# Mutating a minibinder against Immunity protein 50

The target is Immunity protein 50, from Paenibacillaceae.

Target sequence: MCEMNPYLYGEIIPSTSIGEYRLGIKLNELLNGIDVEYTLKKSRSNTFTHVVDIEGMSFFFDFSTELLIQITVSSGYKGKYKGLIGIGSILIEYKDQISYQLDKEDNDCGLFLPNAPGMWIQTAKWGDDNAPIELISVNKIHKNW

Starting binder: MSERVFSGYDRKRGRRYELQIFDDDGKLWYYLFRYDDDDPPNPIARPLSRAQALRELRRLRLRP

This is the structural model for those sequences.
């Protein structure tokens, strides 16, 4: 096993940050701080975000302000929320420690955690709390969280 | 590198969707963006697999 990417172990903090990466930083600030290989996808449309990808993480920047508005972690990410759940965790196993809601008629919302606004979870089978978590995102708090 | 955009609107929920496909030298990346009518400056982004992107194209009836 190779533990070559320490950025994969950062704590997931709703509405705020994942590891050393804080919501609200500028695109250039992020790029200057990354020391691993990345892919930058700058949108040509003023209706989209710019995206930076590194292994296990995606960073979404507002098109016009270039501020970081969302961080998403995925396969390979090791860091956790409250030291409890992360990529690969099965939420139903934590139902006594973490409150969450399923909206089976609205799978765009994923799994909502009422005590962690500004964080969104998607499992490998959308809307299923007995499937492993495949994506965790942090955003500024939205009206509809 | 090139990009393609498919979009659609869900009137029941008041949501605009845009599926963005980046083609970077044959490597394809898929992102679904959701914009809510009552919180329009704050999209929610989902990176998708190809299979998920095709499913969302059909489910949301997204069009070029």

All structures and binding effects described here come from computer prediction, not from experiments.

## Round 1

The mutations are phenylalanine 33 to tyrosine and isoleucine 44 to arginine, and the predicted effect is positive. Both sit in binder strands. Phe33 lies against target Thr49 and Phe60, whereas Tyr33 lies against Phe48 and Thr49 and hydrogen bonds to Thr49, including its backbone. Position 44 trades target Trp145 for Trp120, an aromatic surface well suited to arginine's long, flat-ended side chain. Either mutation could be responsible, and both enter the template, the design on which later mutations are made.

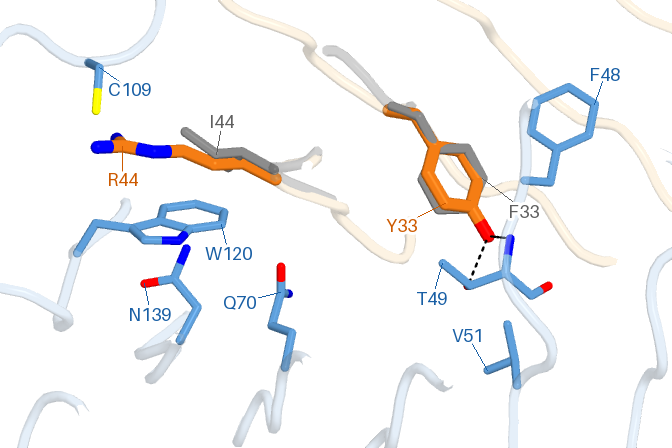
Phenylalanine 33 to tyrosine and isoleucine 44 to arginine near target Phe48, Thr49 and Trp120, with old side chains gray, new ones orange and target residues blue. Each close-up shows one of several predicted models, with close polar atoms joined by dashes; the description keeps to bonds found in a majority of the models.

## Round 2

Arginine 13 to tyrosine with arginine 44 to glutamate is computed to be strongly unfavorable. From a binder loop, Arg13 forms salt bridges with target Asp103 and Asp106 and a hydrogen bond to the Glu105 backbone. Tyr13 holds no lasting contact. Glu44 still touches target Trp120, but reverses the charge near an acidic loop. Lost charge complementarity is a plausible cause, and neither mutation is kept.

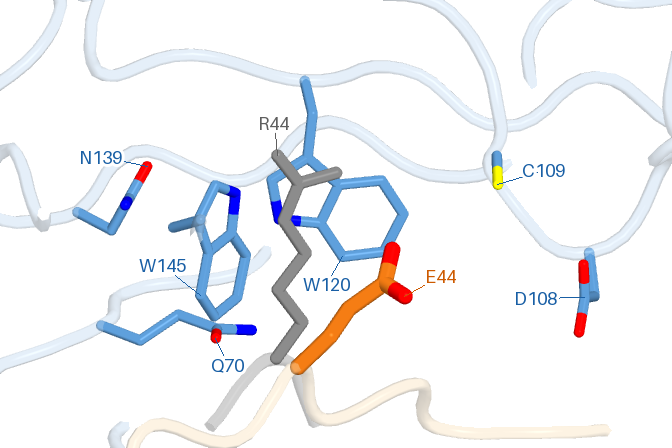
Arginine 44 to glutamate, with target Asp108, Trp120 and Trp145.

## Round 3

Four mutations come together: tyrosine 17 to leucine, aspartate 24 to glutamate, arginine 44 to asparagine and arginine 46 to asparagine. The predicted effect is strongly negative, and the binder can no longer be placed reliably. In the template, binder Tyr17 and Arg46 both bond to target Asp108, both arginines rest on target Trp120, and binder Asp24 has no regular partner. Removing several supports at once may be too much, so the template stays.

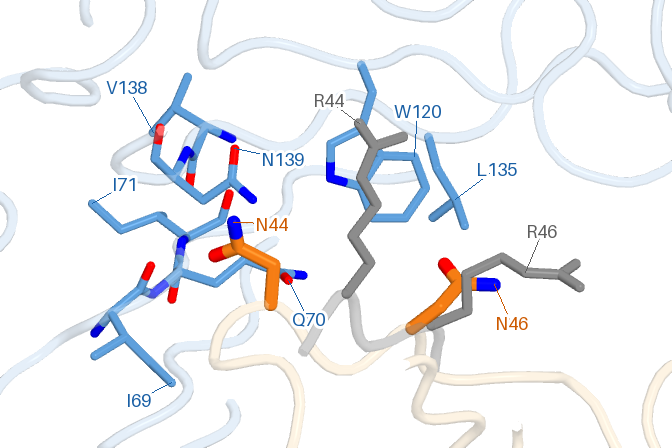
Arginine 46 to asparagine and arginine 44 to asparagine, overlaid on the template's pose near target Gln70, Trp120 and Leu135.

## Round 4

Alone, arginine 46 to asparagine is computed to be about neutral. Arg46 has a salt bridge to target Asp108 and touches Trp120 and Leu135. Asn46 keeps Trp120 and hydrogen bonds to target Gln122, while binder Arg15 picks up Asp108, perhaps compensating. The mutation is not adopted, but it evidently cannot explain round 3 by itself.

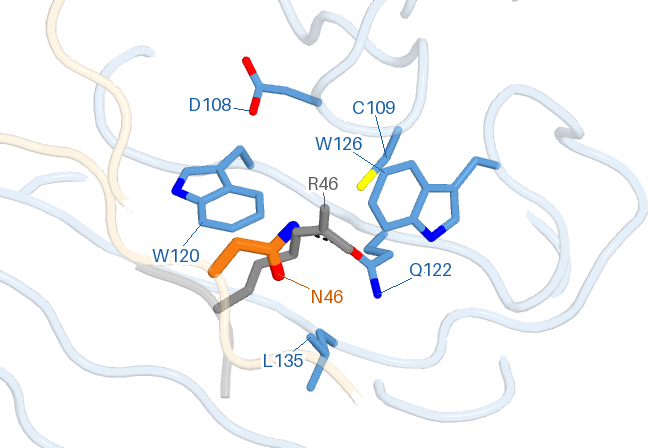
Arginine 46 to asparagine, with target Asp108, Trp120 and Gln122.

## Round 5

For glutamate 3 to valine, glutamine 20 to leucine, tyrosine 33 to isoleucine and asparagine 42 to methionine, the predicted effect is sharply negative. Binder positions 3 and 20 both leave target Phe48, and Ile33 lacks the hydroxyl for bonding to target Thr49. Met42, in a loop, gains contact with target Ile69, Lys140, His142 and Lys143. That extra packing apparently fails to cover the losses, and the set is dropped.

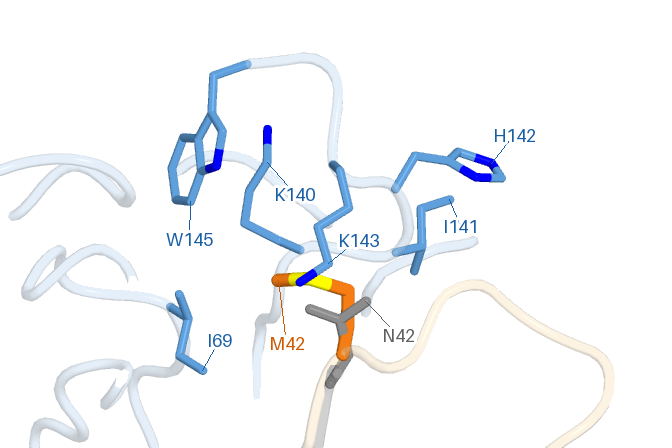
Asparagine 42 to methionine, with target Ile69, Lys140, His142 and Lys143.

## Round 6

Methionine 1 to tryptophan plus tyrosine 31 to methionine is computed to be unfavorable. The binder's first residue touches target Arg44 either way. Tyr31, in the third strand, covers target Val51 and Phe60 with its ring and hydrogen bonds to Asp53, while Met31 keeps only Phe60. That makes position 31 the likelier cause, since methionine cannot serve this partly polar site in the same way. The template is unchanged.

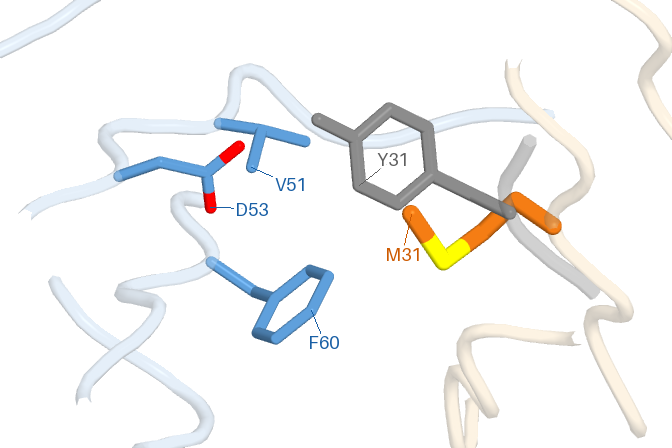
Tyrosine 31 to methionine, with target Val51, Asp53 and Phe60.

## Round 7

The predicted effect of arginine 13 to histidine and alanine 45 to glutamine is negative. His13 still touches target Asp106 but, being shorter and mostly uncharged, loses the salt bridges and the backbone bond. Gln45 retains alanine's contact with target Phe60 and backbone bond to Gln70, and adds a side-chain bond to Gln70. Suspicion therefore falls on position 13, though it is not tested alone. Both mutations are discarded.

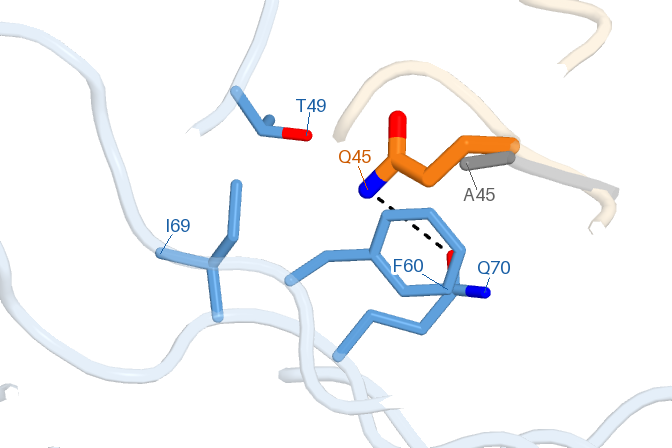
Alanine 45 to glutamine, with target Phe60 and Gln70.

## Round 8

Glutamine 20 to arginine and proline 43 to valine leave predicted binding essentially unchanged. Binder position 20 moves from target Phe48 to Ser45, while loop position 43 moves from target Ile69 to Thr47 and Phe48. Valine may simply take over the packing that glutamine gives up. The template stays as it is.

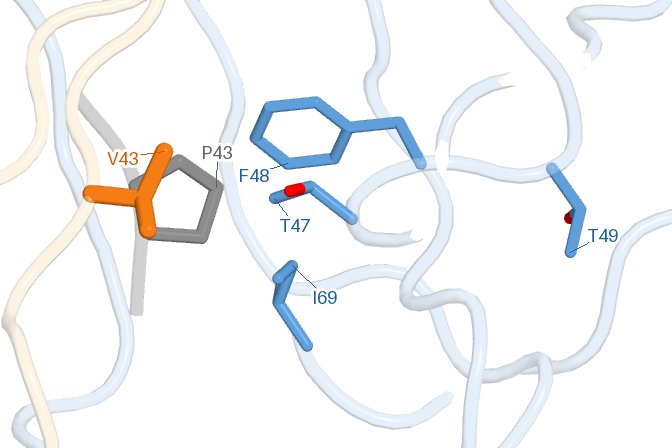
Proline 43 to valine, with target Thr47, Phe48 and Ile69.

## Round 9

Glutamate 3 to isoleucine with proline 47 to glutamate has a large negative predicted effect. Ile3 leaves target Phe48 and only grazes Lys42 and Arg44. Pro47, in the binder's fourth strand, sits on target Phe60 and Thr72. Glu47 gives up that packing and brings a negative charge close to target Asp53. Repulsion and lost nonpolar contact probably both contribute, and neither mutation goes forward.

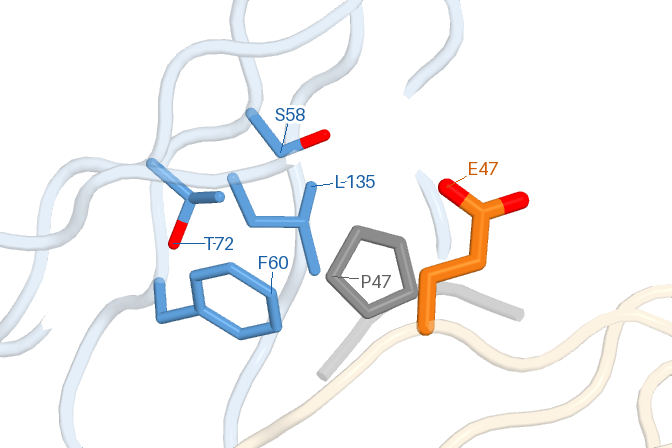
Proline 47 to glutamate, with target Phe60, Thr72 and Leu135.

## Round 10

Tyrosine 35 to leucine is computed to make little difference. Tyr35, in the third strand, hydrogen bonds to the backbone of target Thr47, whereas Leu35 finds no consistent partner. That bond looks dispensable, although new contacts from binder Met1 and Glu3 may offset its loss. The template keeps tyrosine.

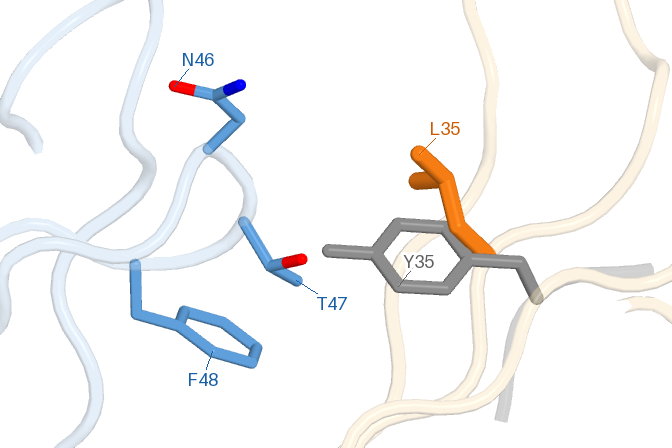
Tyrosine 35 to leucine, with target Thr47 and Phe48.

## Round 11

Arginine 46 to serine is computed to be favorable. Ser46 gives up arginine's contacts with target Asp108, Trp120 and Leu135 for a hydrogen bond to Gln122. Elsewhere, binder Met1 reaches target Lys41 and binder Glu3 bonds to target Ser43. Asn46 also bonds to Gln122 without any gain, so that bond alone does not explain the result. Ser46 joins the template.

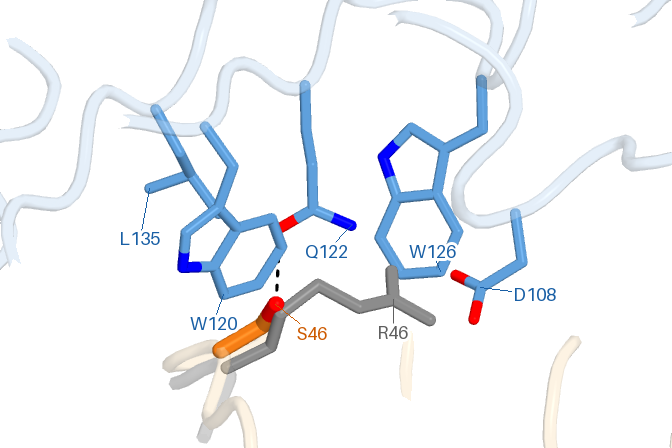
Arginine 46 to serine, with target Asp108, Trp120 and Gln122.

## Round 12

With lysine 27 to arginine and glutamate 56 to glutamine, the predicted effect is negative. Arg27 just brushes target Thr39, where lysine has no stable contact, and position 56 in the binder helix touches target Trp126 before and after. These contacts explain little. The cost may be indirect, as binder Arg15 and Arg34 lose packing around target Asp108 and Cys109. The pair is set aside.

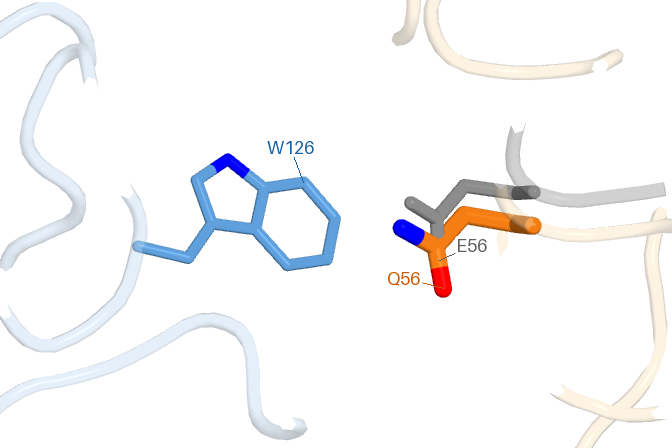
Glutamate 56 to glutamine, with target Trp126.

## Round 13

Glutamine 20 to histidine, lysine 27 to arginine, tyrosine 35 to isoleucine and proline 41 to glycine are together computed to be favorable. Ile35 replaces a hydrogen bond to the backbone of target Thr47 with packing against that residue. His20 leaves target Phe48, and it, Arg27 and Gly41 make only glancing contacts.

Meanwhile, binder Glu18 gains a bond to target Thr47, and binder Tyr33 gains packing with Thr47 and Phe60. A better fit around Thr47 is a reasonable inference, but no single mutation can be credited. All four enter the template.

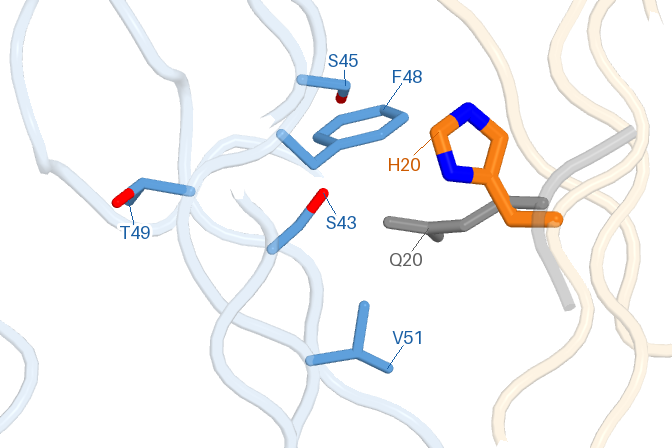
Glutamine 20 to histidine, with target Ser43, Ser45 and Phe48.

## Round 14

The mutations are arginine 13 to asparagine, phenylalanine 22 to asparagine, tryptophan 29 to tyrosine and aspartate 39 to histidine. Their predicted effect is strongly negative. Asn13 keeps the bond to the target Glu105 backbone but loses the salt bridge to Asp106. Binder Phe22 and Trp29 flank target Lys41, also touching Ser43 and Thr39 respectively, and their smaller replacements cover less of that strand. His39 loses aspartate's bond to target His142. The blame cannot be divided, and the template stands.

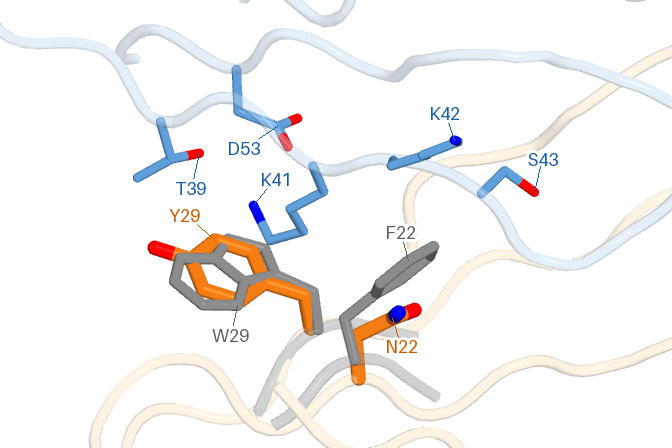
Tryptophan 29 to tyrosine and phenylalanine 22 to asparagine, with target Thr39, Lys41 and Ser43.

## Round 15

Arginine 44 to valine, on its own, is computed to be highly unfavorable, and no dependable binding arrangement emerges. In the template, binder Arg44 lies against target Cys109 and Trp120, which valine is probably too short to span. The starting design does dock with isoleucine here, so the dependence on arginine may reflect the other mutations adopted since. Arg44 stays.

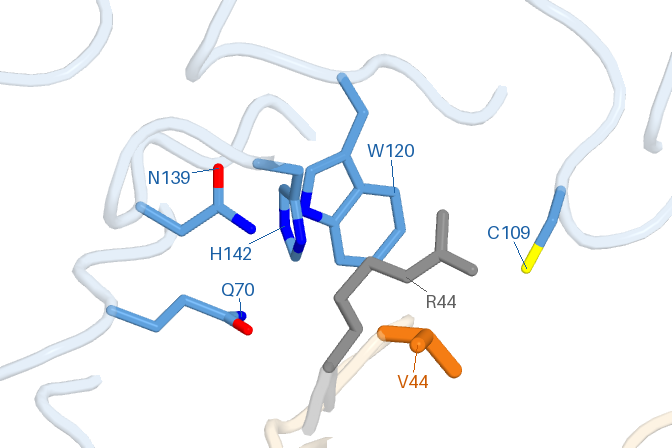
Arginine 44 to valine, overlaid on the template's pose near target Cys109 and Trp120.

## Round 16

For serine 46 to leucine, the predicted effect is roughly neutral. Leu46 exchanges the hydrogen bond to target Gln122 for packing with Trp120, Gln122, Trp126 and Leu135, while binder Leu32, Arg34 and Pro47 each lose some packing. Leucine may be redistributing contact more than adding it. Since it matches serine, small size is evidently not required here. The template keeps Ser46.

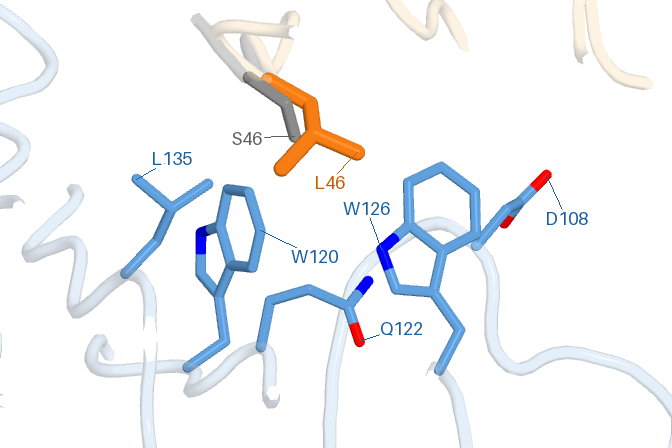
Serine 46 to leucine, with target Trp120, Gln122, Trp126 and Leu135.

## Round 17

Glutamate 3 to aspartate is computed to be unfavorable. In the binder's first strand, Asp3 keeps glutamate's bonds to target Ser43 and the Arg44 backbone, and even adds a salt bridge to target Arg44. Across the interface, however, binder Arg34 loses its salt bridge to target Asp108. The shorter side chain may pull the binder out of position, though the local contacts do not account for the result. Glu3 is retained.

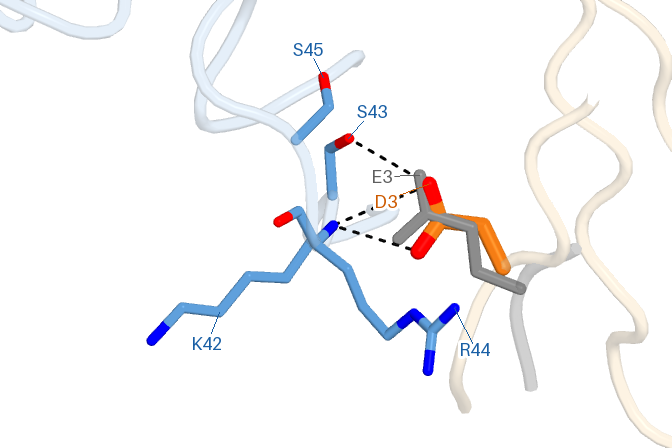
Glutamate 3 to aspartate, with target Ser43 and Arg44.

## What this target wants from a binder

The best design is the template from round 13, which carries His20, Arg27, Tyr33, Ile35, Gly41, Arg44 and Ser46. Its predicted binding is far better than that of the start, and its interface is modelled with confidence.

Final binder: MSERVFSGYDRKRGRRYELHIFDDDGRLWYYLYRIDDDDPGNPRASPLSRAQALRELRRLRLRP

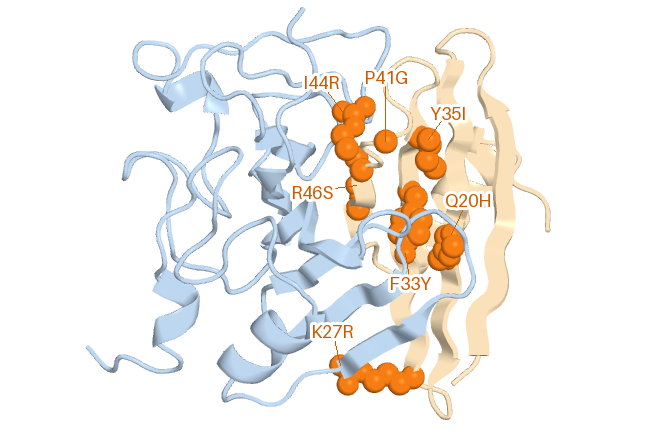
The final complex, with the target pale blue, the binder pale orange and side chains that differ from the start as orange spheres.

The predictions favor positive charge facing the target's acidic loop at Glu105, Asp106 and Asp108. Binder Lys12, Arg13, Arg15, Arg34 and Arg59 supply it, and Tyr17 adds a hydrogen bond. Every variant replacing Arg13 fares worse, though always alongside other mutations. The clearest single preference is for arginine over valine at binder position 44, against target Cys109 and Trp120.

On the target's strands, the predictions favor aromatic and compact nonpolar side chains. Binder Phe22 and Trp29 flank target Lys41, and binder Tyr31 combines packing on target Val51 and Phe60 with bonds to Lys41 and Asp53. Binder Tyr33, Ile35, Pro43, Ala45 and Pro47 cover the surface formed by target Thr47, Phe48 and Phe60. Glutamate is preferred to aspartate at binder position 3, while position 46 does equally well with serine or leucine.

The predictions argue against shortening binder Arg44, stripping charge from the loop around position 13, shrinking the aromatics beside target Lys41, or placing an acid at position 47 near target Asp53. Nor do they reliably reward extra contacts at one residue, which can come with losses elsewhere on the interface.